User: The target is a DUF4258 domain-containing protein from the Microgenomates group: MNNKYGGLIWTDHVLSRMQERDIKQSDVLAAWRNPDSSRYNRSKRNWTYIRDFGKQKIGIIAKKNENNEWIMLSVWLKE

The starting antibody Fv, numbered sequentially along each chain, is: VH: QVQLVESGPALVKPTQTLTLTCSFSGFSASTSGGDVSWIRQPPGKALEWLALIFGNHAKFYSSSLKTRLTISKDTSKSQVVLTMTNMDPVDTATYYCARPGPPDGHYDSSFALWGRGTLVTVSS VL: QPVLTQPPSASGTPGQRVTISCSGSSSNIGRDSVSWYQQVPGTAPKLLIYGNNKRPSGVPDRFSGSKSATSASLAISGLQSEDEADYYCAAEDNSGTILTVFGGGTKLTVL

Folding the sequences together gives this model.
């Protein structure tokens, strides 16, 4: 898994959690790029994205940093 | 059958702002707008990627043209809009909109569906 | 200079096998999938190859793609006169923010 991939910067922490839970980077990209819902949290200045693929549901927290780069902060999966 | 159609002026004067619209035709009024990219091609020259907007409205721009470009999406109209400021004769090109990904892919950067293109001439 | 390097031209006779190279780097081809486009003059580009070596429906199997390290190759076997066109490779480049990069194009002439 790559730290810069698909228009996002992936922290080592997020990639480690994804590997532990067998979450594929490609599935997370699909959920982030084309979510079913999104919500901005003004206090934390980040976004929550959710996509339901039917067999699995992926949730994402991401933000733009001061250099206008997208950072993947958190990922979860529910089957 | 889904089609992309570019619309905008055929002629622009130097320093003016170009506004191009990519409309989806042959589909229902869905909010699934997906990903759309703009690519241009000067006459007789190579393809040049300009900008991309994802379904989540995240936006990405060519680094060399970043300060001149704005891309946006109007999901209610099934349209994506590109503006390019301070046009110059070297910006004369056919402008294409395209959708990333094959019909069965969801994150591939390939452009499976292209509009027919619109020629924009920038002339003093 | 284009980020992906292609020969500016290629040629062959009907029935021959022709290859078109695409040279990139570890930030693009070395990391990400390559796609190839055919452009007949006066028309929009058409996707020939995606995912390094996959063909969309309707593309003949005489078109094939391959990738090794930071380079890619498009092969056309059984060359036909209608294959005379411009050919472009493309990939994502992740050396900074996301960018799609195209090769400079190869004009294929069928002799």
């Amino acid at each position: 898994m790559n730290n810069k991939y698909g228009g996002l910067i992936w922290t080592d922490h997020v990639l480690s959690r994804m590997q532990e839970r067998d979450i594929k980077q490609s599935d997370v990209l699909a959920a982030w790029r084309n979510p079913d819902s999104s919500r901005y949290n003004r206090s934390k200045r980040n976004w929550t994205y959710i996509r339901d693929f039917g067999k699995q549901k992926i949730g994402i927290i991401a933000k733009k940093n001061e250099n206008n780069e997208w950072i993947m902060l958190s990922v979860w999966l529910k089957e | 059958q889904v089609q992309l159609v570019e619309s905008g002026p055929a002629l622009v004067k130097p320093t003016q702002t170009l506004t191009l619209t990519c409309s989806f035709s042959g589909f229902s009024a869905s909010t699934s707008g997906g990903d759309v990219s703009w690519i241009r091609q000067p006459p007789g020259k190579a393809l040049e990627w300009l900008a991309l907007i994802f379904g989540n409205h995240a936006k990405f721009y060519s680094s060399s043209l970043k300060t001149r470009l704005t891309i946006s999406k109007d999901t209610s109209k099934s349209q994506v809009v590109l503006t390019m400021t301070n046009m110059d004769p070297v910006d004369t090109a056919t402008y294409y909109c395209a959708r990333p990904g094959p019909p069965d892919g969801h994150y591939d950067s390939s452009f499976a569906l292209w509009g027919r293109g619109t020629l924009v001439t920038v002339s003093s | 200079q284009p980020v992906l390097t292609q020969p500016p031209s290629a040629s062959g006779t009907p029935g021959q096998r022709v290859t078109i190279s695409c040279s990139g780097s570890s930030s693009n081809i070395g990391r990400d999938s390559v796609s190839w486009y055919q452009q007949v003059p006066g028309t929009a580009p058409k996707l020939l190859i995606y995912g390094n070596n996959k063909r969309p429906s309707g593309v003949p199997d005489r078109f094939s793609g391959s990738k090794s390290a930071t380079s890619a190759s498009l092969a056309i076997s059984g060359l036909q006169s209608e294959d005379e066109a411009d050919y472009y490779c493309a990939a994502e480049d992740n050396s900074g923010t996301i960018l799609t990069v195209f090769g400079g194009g190869t004009k294929l002439t069928v002799l």

Every binding outcome here, like every structure, comes from prediction rather than measurement. How does VH N56V + VL E92D + VL G96P fare?

Model: Predicted binding is much weaker. In the starting baseline, VH N56 in CDR-H2 hydrogen-bonds to the backbone of target W32 and R33 and rests against P35 and Y49. VL E92 forms a salt bridge with target R33, while VL G96 grazes K4. Valine lacks the hydrogen-bonding amide and aspartate has less reach than glutamate, but without a reliable pose these are only possible causes.

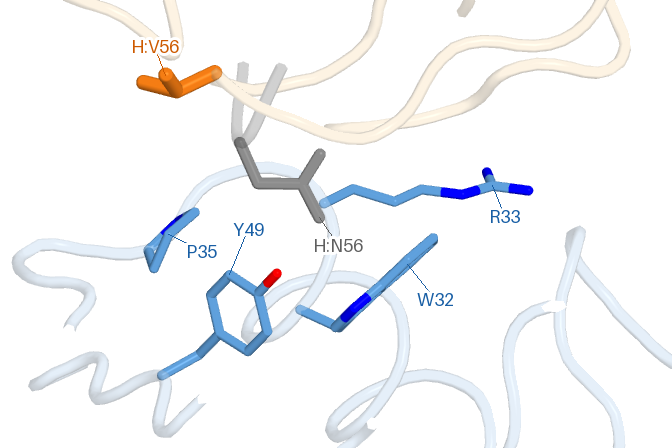
VH N56V is overlaid on the baseline pose, with the old side chain gray, the new one orange, and target W32, R33, P35 and Y49 blue. Each close-up shows one of several predicted models, with close polar atoms joined by dashes; the description keeps to bonds found in a majority of the models.

User: What about VH F54T + VH G55Q + VL N94S?

Model: This variant is predicted to bind far worse, and its placement is uncertain. In the baseline, VH F54 lies against target W32 and R33, VH G55 shares a backbone hydrogen bond with R33, and VL N94 skims K4 through G7. Losing the aromatic ring or glycine's flexibility may unsettle CDR-H2.

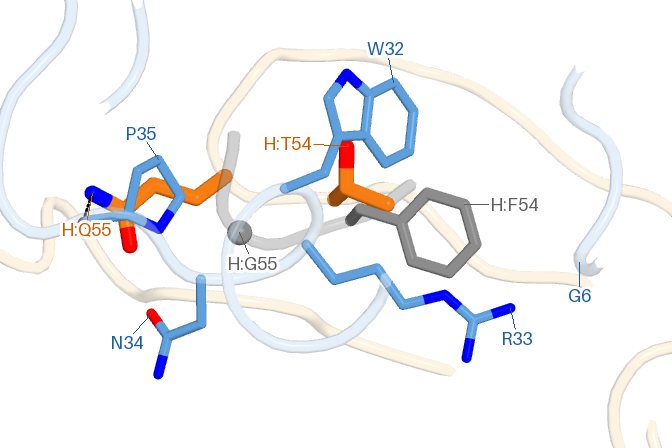
VH F54T + VH G55Q is shown with target W32, R33, N34 and P35.

User: And VH N56I + VH F60S + VL S95Y?

Model: These edits are predicted to be severely damaging, leaving no dependable pose. They remove both the VH N56 amide and the VH F60 ring, which covers target G7 and W32. Either loss could matter, whereas VL S95 only brushes target K4.

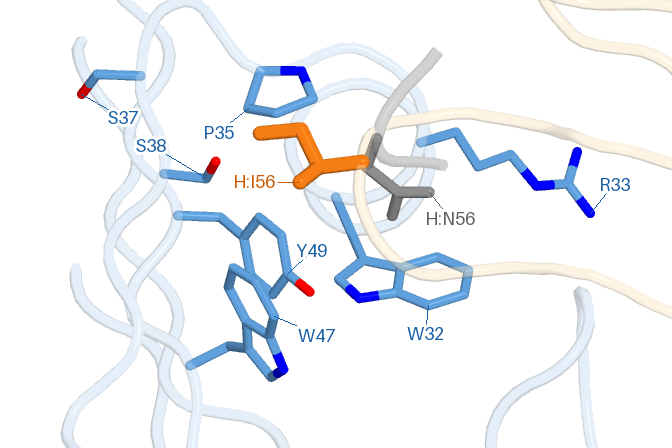
VH N56I is overlaid on the baseline pose near target W32, R33, P35 and Y49.

User: What does VH G55Y + VH F60Y + VH Y107M do?

Model: It greatly weakens predicted binding, and the new contacts cannot be trusted. A bulky tyrosine may fit poorly where VH G55 meets the backbone of target R33. However, the variant also alters the VH F60 ring beside target W32 and removes the VH Y107 ring from R33, so no single edit can be blamed.

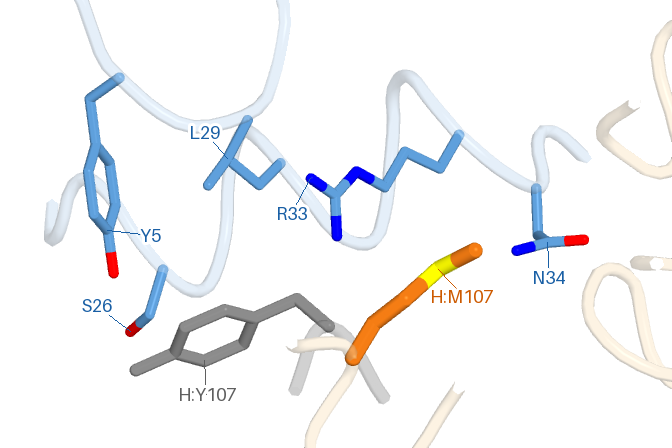
VH Y107M is overlaid on the baseline pose near target Y5, S26, L29 and R33.

User: How about VH N56F + VH F60S + VL S95L?

Model: Predicted binding is again far weaker, with no reliable placement. Like valine and isoleucine, phenylalanine cannot reproduce the side-chain hydrogen bond from VH N56 to target W32. That suggests the amide matters, although this variant also loses the VH F60 ring.

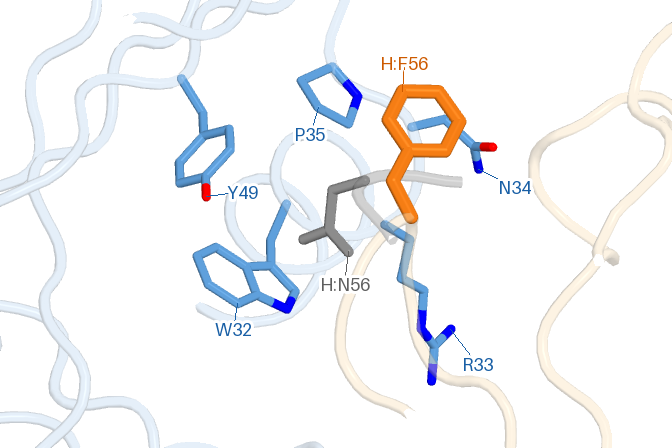
VH N56F is shown with target W32, R33, P35 and Y49.

User: What happens with VL D32S alone?

Model: It is predicted to bind better and becomes the baseline. Both aspartate and serine at this CDR-L1 position merely graze target Y5, so the contacts do not explain the gain.

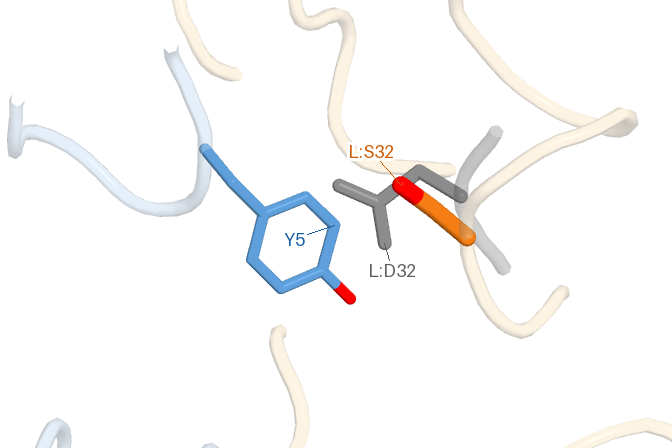
VL D32S is shown beside target Y5.

User: And VH H106R?

Model: Predicted binding is weaker, so the edit is dropped. The CDR-H3 histidine hardly reaches target D27, whereas arginine forms a salt bridge with it and leans on target F53. The added contacts look favorable and leave the loss unexplained.

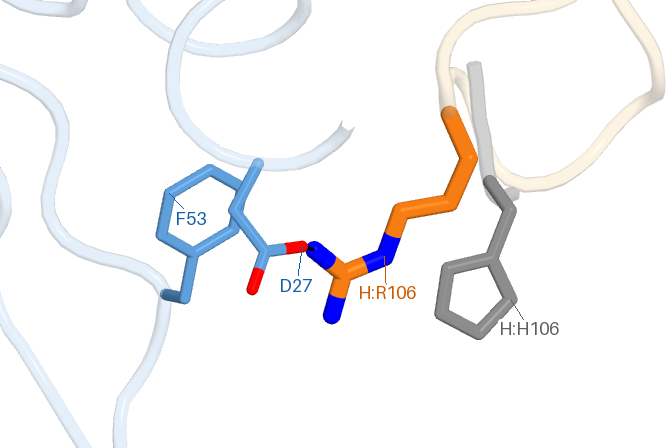
VH H106R is shown with target D27 and F53.

User: How does VH D35E + VL R31S + VL I98L compare?

Model: Predicted binding is stronger, and all three edits carry forward. In CDR-L3, VL L98 settles against target G6 and G7, where the baseline's isoleucine has no consistent contact, and VL N94 gains packing against target K4. Meanwhile, VH position 35 loses its hydrogen bond to target N34, and VL position 31 stays peripheral. Leucine's shape may suit the exposed glycine backbone, but its contribution is not isolated.

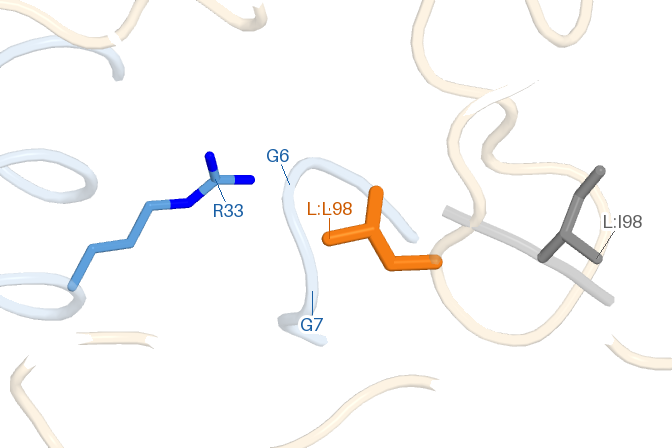
VL I98L is shown with target G6, G7 and R33, with the old binder overlaid on the new pose.

User: What does VH H106R do on this baseline?

Model: Here it is predicted to bind much worse. Arginine replaces light contact with target S26 and D27 with packing and a salt bridge at D27. Perhaps ordering and desolvating the long side chain costs more than the charge pair returns.

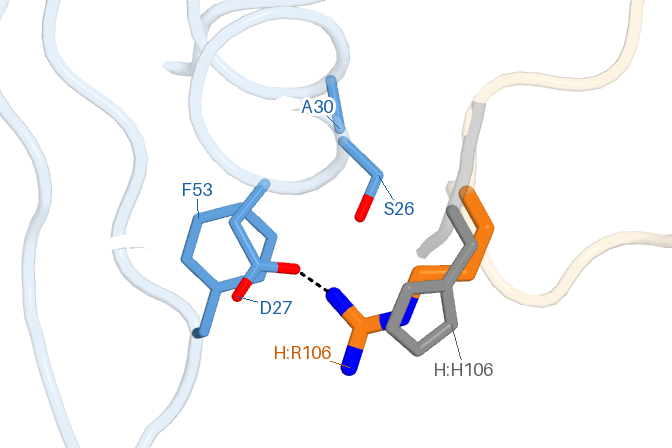
VH H106R is shown with target S26, D27, A30 and F53.

User: What about VH E35T + VH Y107Q + VL E92Y?

Model: The combination is predicted to be tolerated, with about the same binding, so the baseline stays. Target R33 loses its contacts with VH Y107 and its salt bridge with VL E92, but pairs with VH D108 instead. Hydrogen bonds form from VH T35 to target N34 and from the VL S31 backbone to target Y5, while VL N94 loses its packing against K4. The gains may offset the losses, with one acid standing in for another.

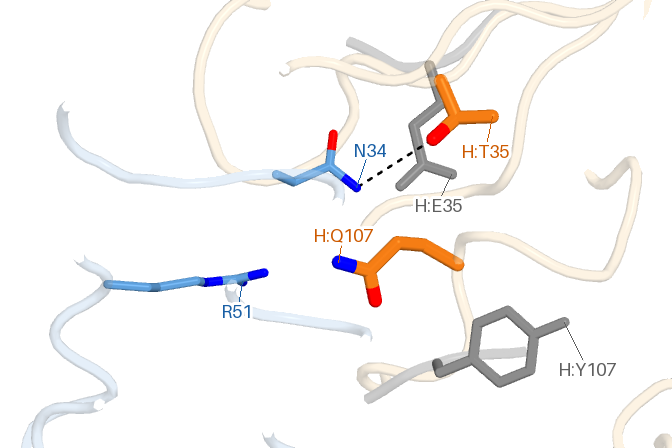
VH Y107Q + VH E35T is shown with target N34 and R51, with the old binder overlaid on the new pose.

User: And VH E35D + VH F54H + VL L98Y?

Model: Predicted binding is far weaker. VH H54 and VL Y98 keep their predecessors' packing partners, and hydrogen bonds appear from VH D35 to target N34, VH H54 to R33, and the VL S31 backbone to N2. However, VL N94 loses its packing against target Y5 and its hydrogen bond to the G6 backbone. The larger tyrosine may disturb CDR-L3, or polar histidine may suit target W32 less well.

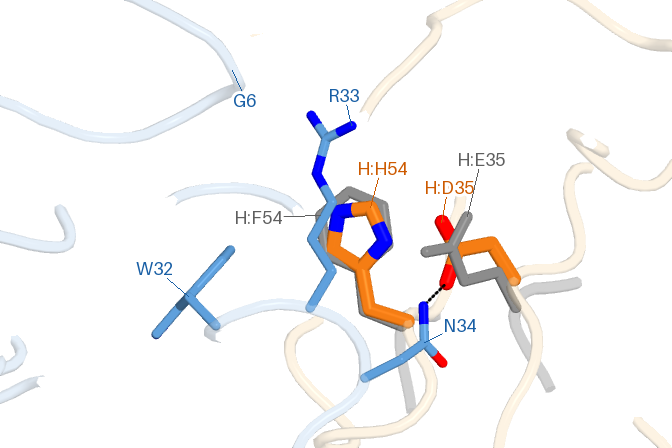
VH F54H + VH E35D is shown with target G6, W32, R33 and N34.

User: How does VH P103D + VH Y107W + VL T100L fare?

Model: It is predicted to be advantageous and becomes the baseline. Where VH Y107 contacts target R33, tryptophan spreads across target Y5 and the helix residues S26, L29 and A30, while its backbone hydrogen-bonds to R33. The VL S31 backbone gains a hydrogen bond to target Y5, and VL N94 gives up its packing against K4. Neither VH position 103 nor VL position 100 has a lasting contact before or after, so the broader ring is the likeliest cause, though it is not tested alone.

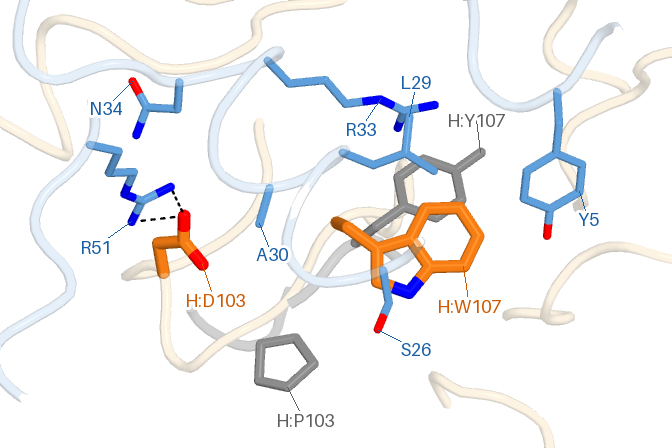
VH Y107W + VH P103D is shown with target Y5, S26, L29, A30 and R33.

User: What about VH F54W + VL S31R + VL G96S?

Model: This variant is predicted to bind worse. VH W54 reaches target G7 as well as W32 and R33, VL R31 adds hydrogen bonds to target N3 and K4, and VL position 96 remains marginal. Yet VH F60 loses its packing against target W32, suggesting that the larger ring crowds its neighbor.

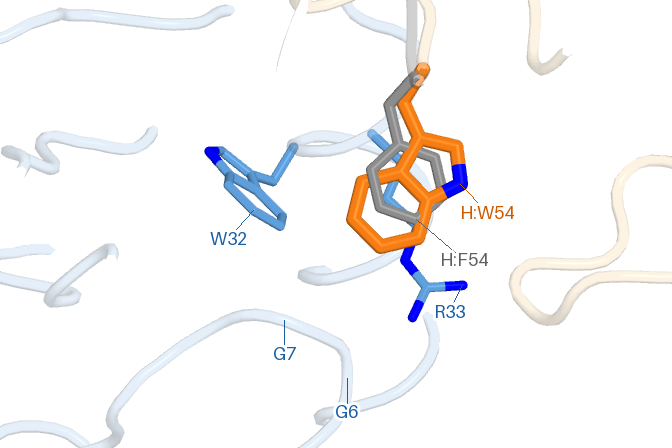
VH F54W is shown with target G6, G7, W32 and R33.

User: And VH E35Q + VH D103N + VL S31L?

Model: Predicted binding is essentially unchanged, and the baseline stands. Neither VH position holds the target as an acid or an amide, so those charges seem dispensable. Target Y5 loses its hydrogen bond from the VL S31 backbone and its packing with VH W107, at no evident net cost.

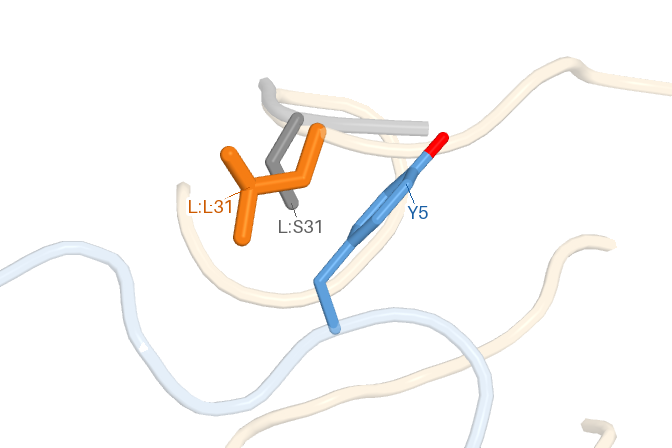
VL S31L is shown beside target Y5.

User: What does VL S32I do?

Model: It is predicted to be neutral, so serine stays. Isoleucine rests against target Y5, which serine only brushes, but the extra hydrophobic contact brings no clear benefit.

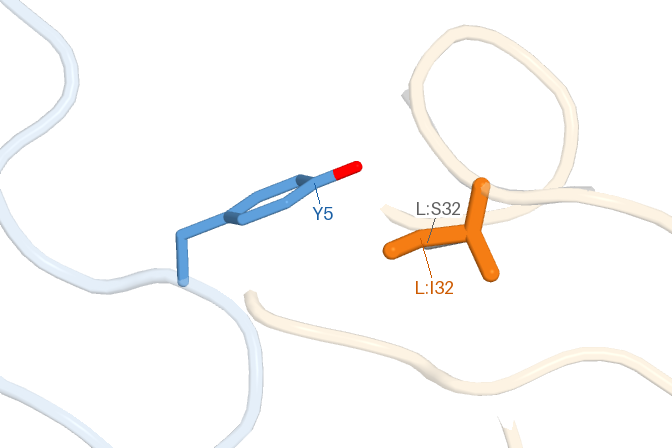
VL S32I is shown beside target Y5.

User: How about VH F54I?

Model: This edit alone is predicted to be highly damaging. Isoleucine keeps contact with target R33 but loses W32, and the pose shifts. The hydrogen bonds from VH G55 to target R33 and VH N56 to target W32 disappear. New links from VH G34, E35 and H57 to target N34, R33 and W32, respectively, apparently fail to compensate. The flat phenyl ring probably helps hold CDR-H2 in position.

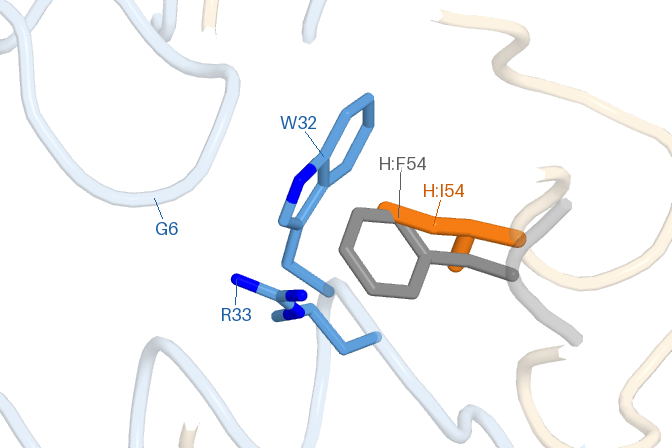
VH F54I is shown with target G6, W32 and R33.

User: Which design is best overall?

Model: The baseline carrying VH D35E + VH P103D + VH Y107W + VL R31S + VL D32S + VL I98L + VL T100L is predicted to bind far better than the start, with a confidently modelled interface. Its sequence is: VH: QVQLVESGPALVKPTQTLTLTCSFSGFSASTSGGEVSWIRQPPGKALEWLALIFGNHAKFYSSSLKTRLTISKDTSKSQVVLTMTNMDPVDTATYYCARPGPDDGHWDSSFALWGRGTLVTVSS VL: QPVLTQPPSASGTPGQRVTISCSGSSSNIGSSSVSWYQQVPGTAPKLLIYGNNKRPSGVPDRFSGSKSATSASLAISGLQSEDEADYYCAAEDNSGTLLLVFGGGTKLTVL

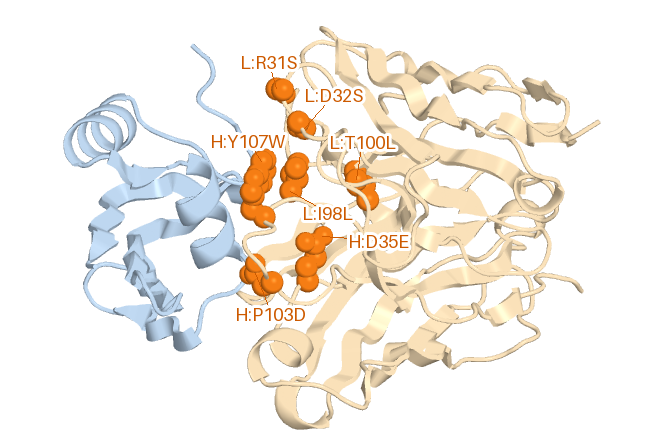
The whole final complex shows the target in pale blue, the binder in pale orange, and side chains that differ from the start as orange spheres.

User: What does this target want from a binder?

Model: The predictions favor an intact CDR-H2 around target W32 and R33: phenyl rings at VH F54 and F60, small residues at VH G55 and A58, and a hydrogen-bonding amide at VH N56. Of these, only VH F54 is tested alone. They also favor a broad aromatic at VH position 107 against the target helix, VL N94 and L98 along target Y5 through G7, and an acid such as VL E92 near target R33. At VL position 32, uncharged serine or isoleucine is preferred to aspartate.

They argue against arginine at VH position 106, replacing VH F54, and combinations that enlarge VH G55 or make VH N56 hydrophobic. Extra salt bridges and hydrogen bonds do not ensure stronger predicted binding, especially when existing packing is lost.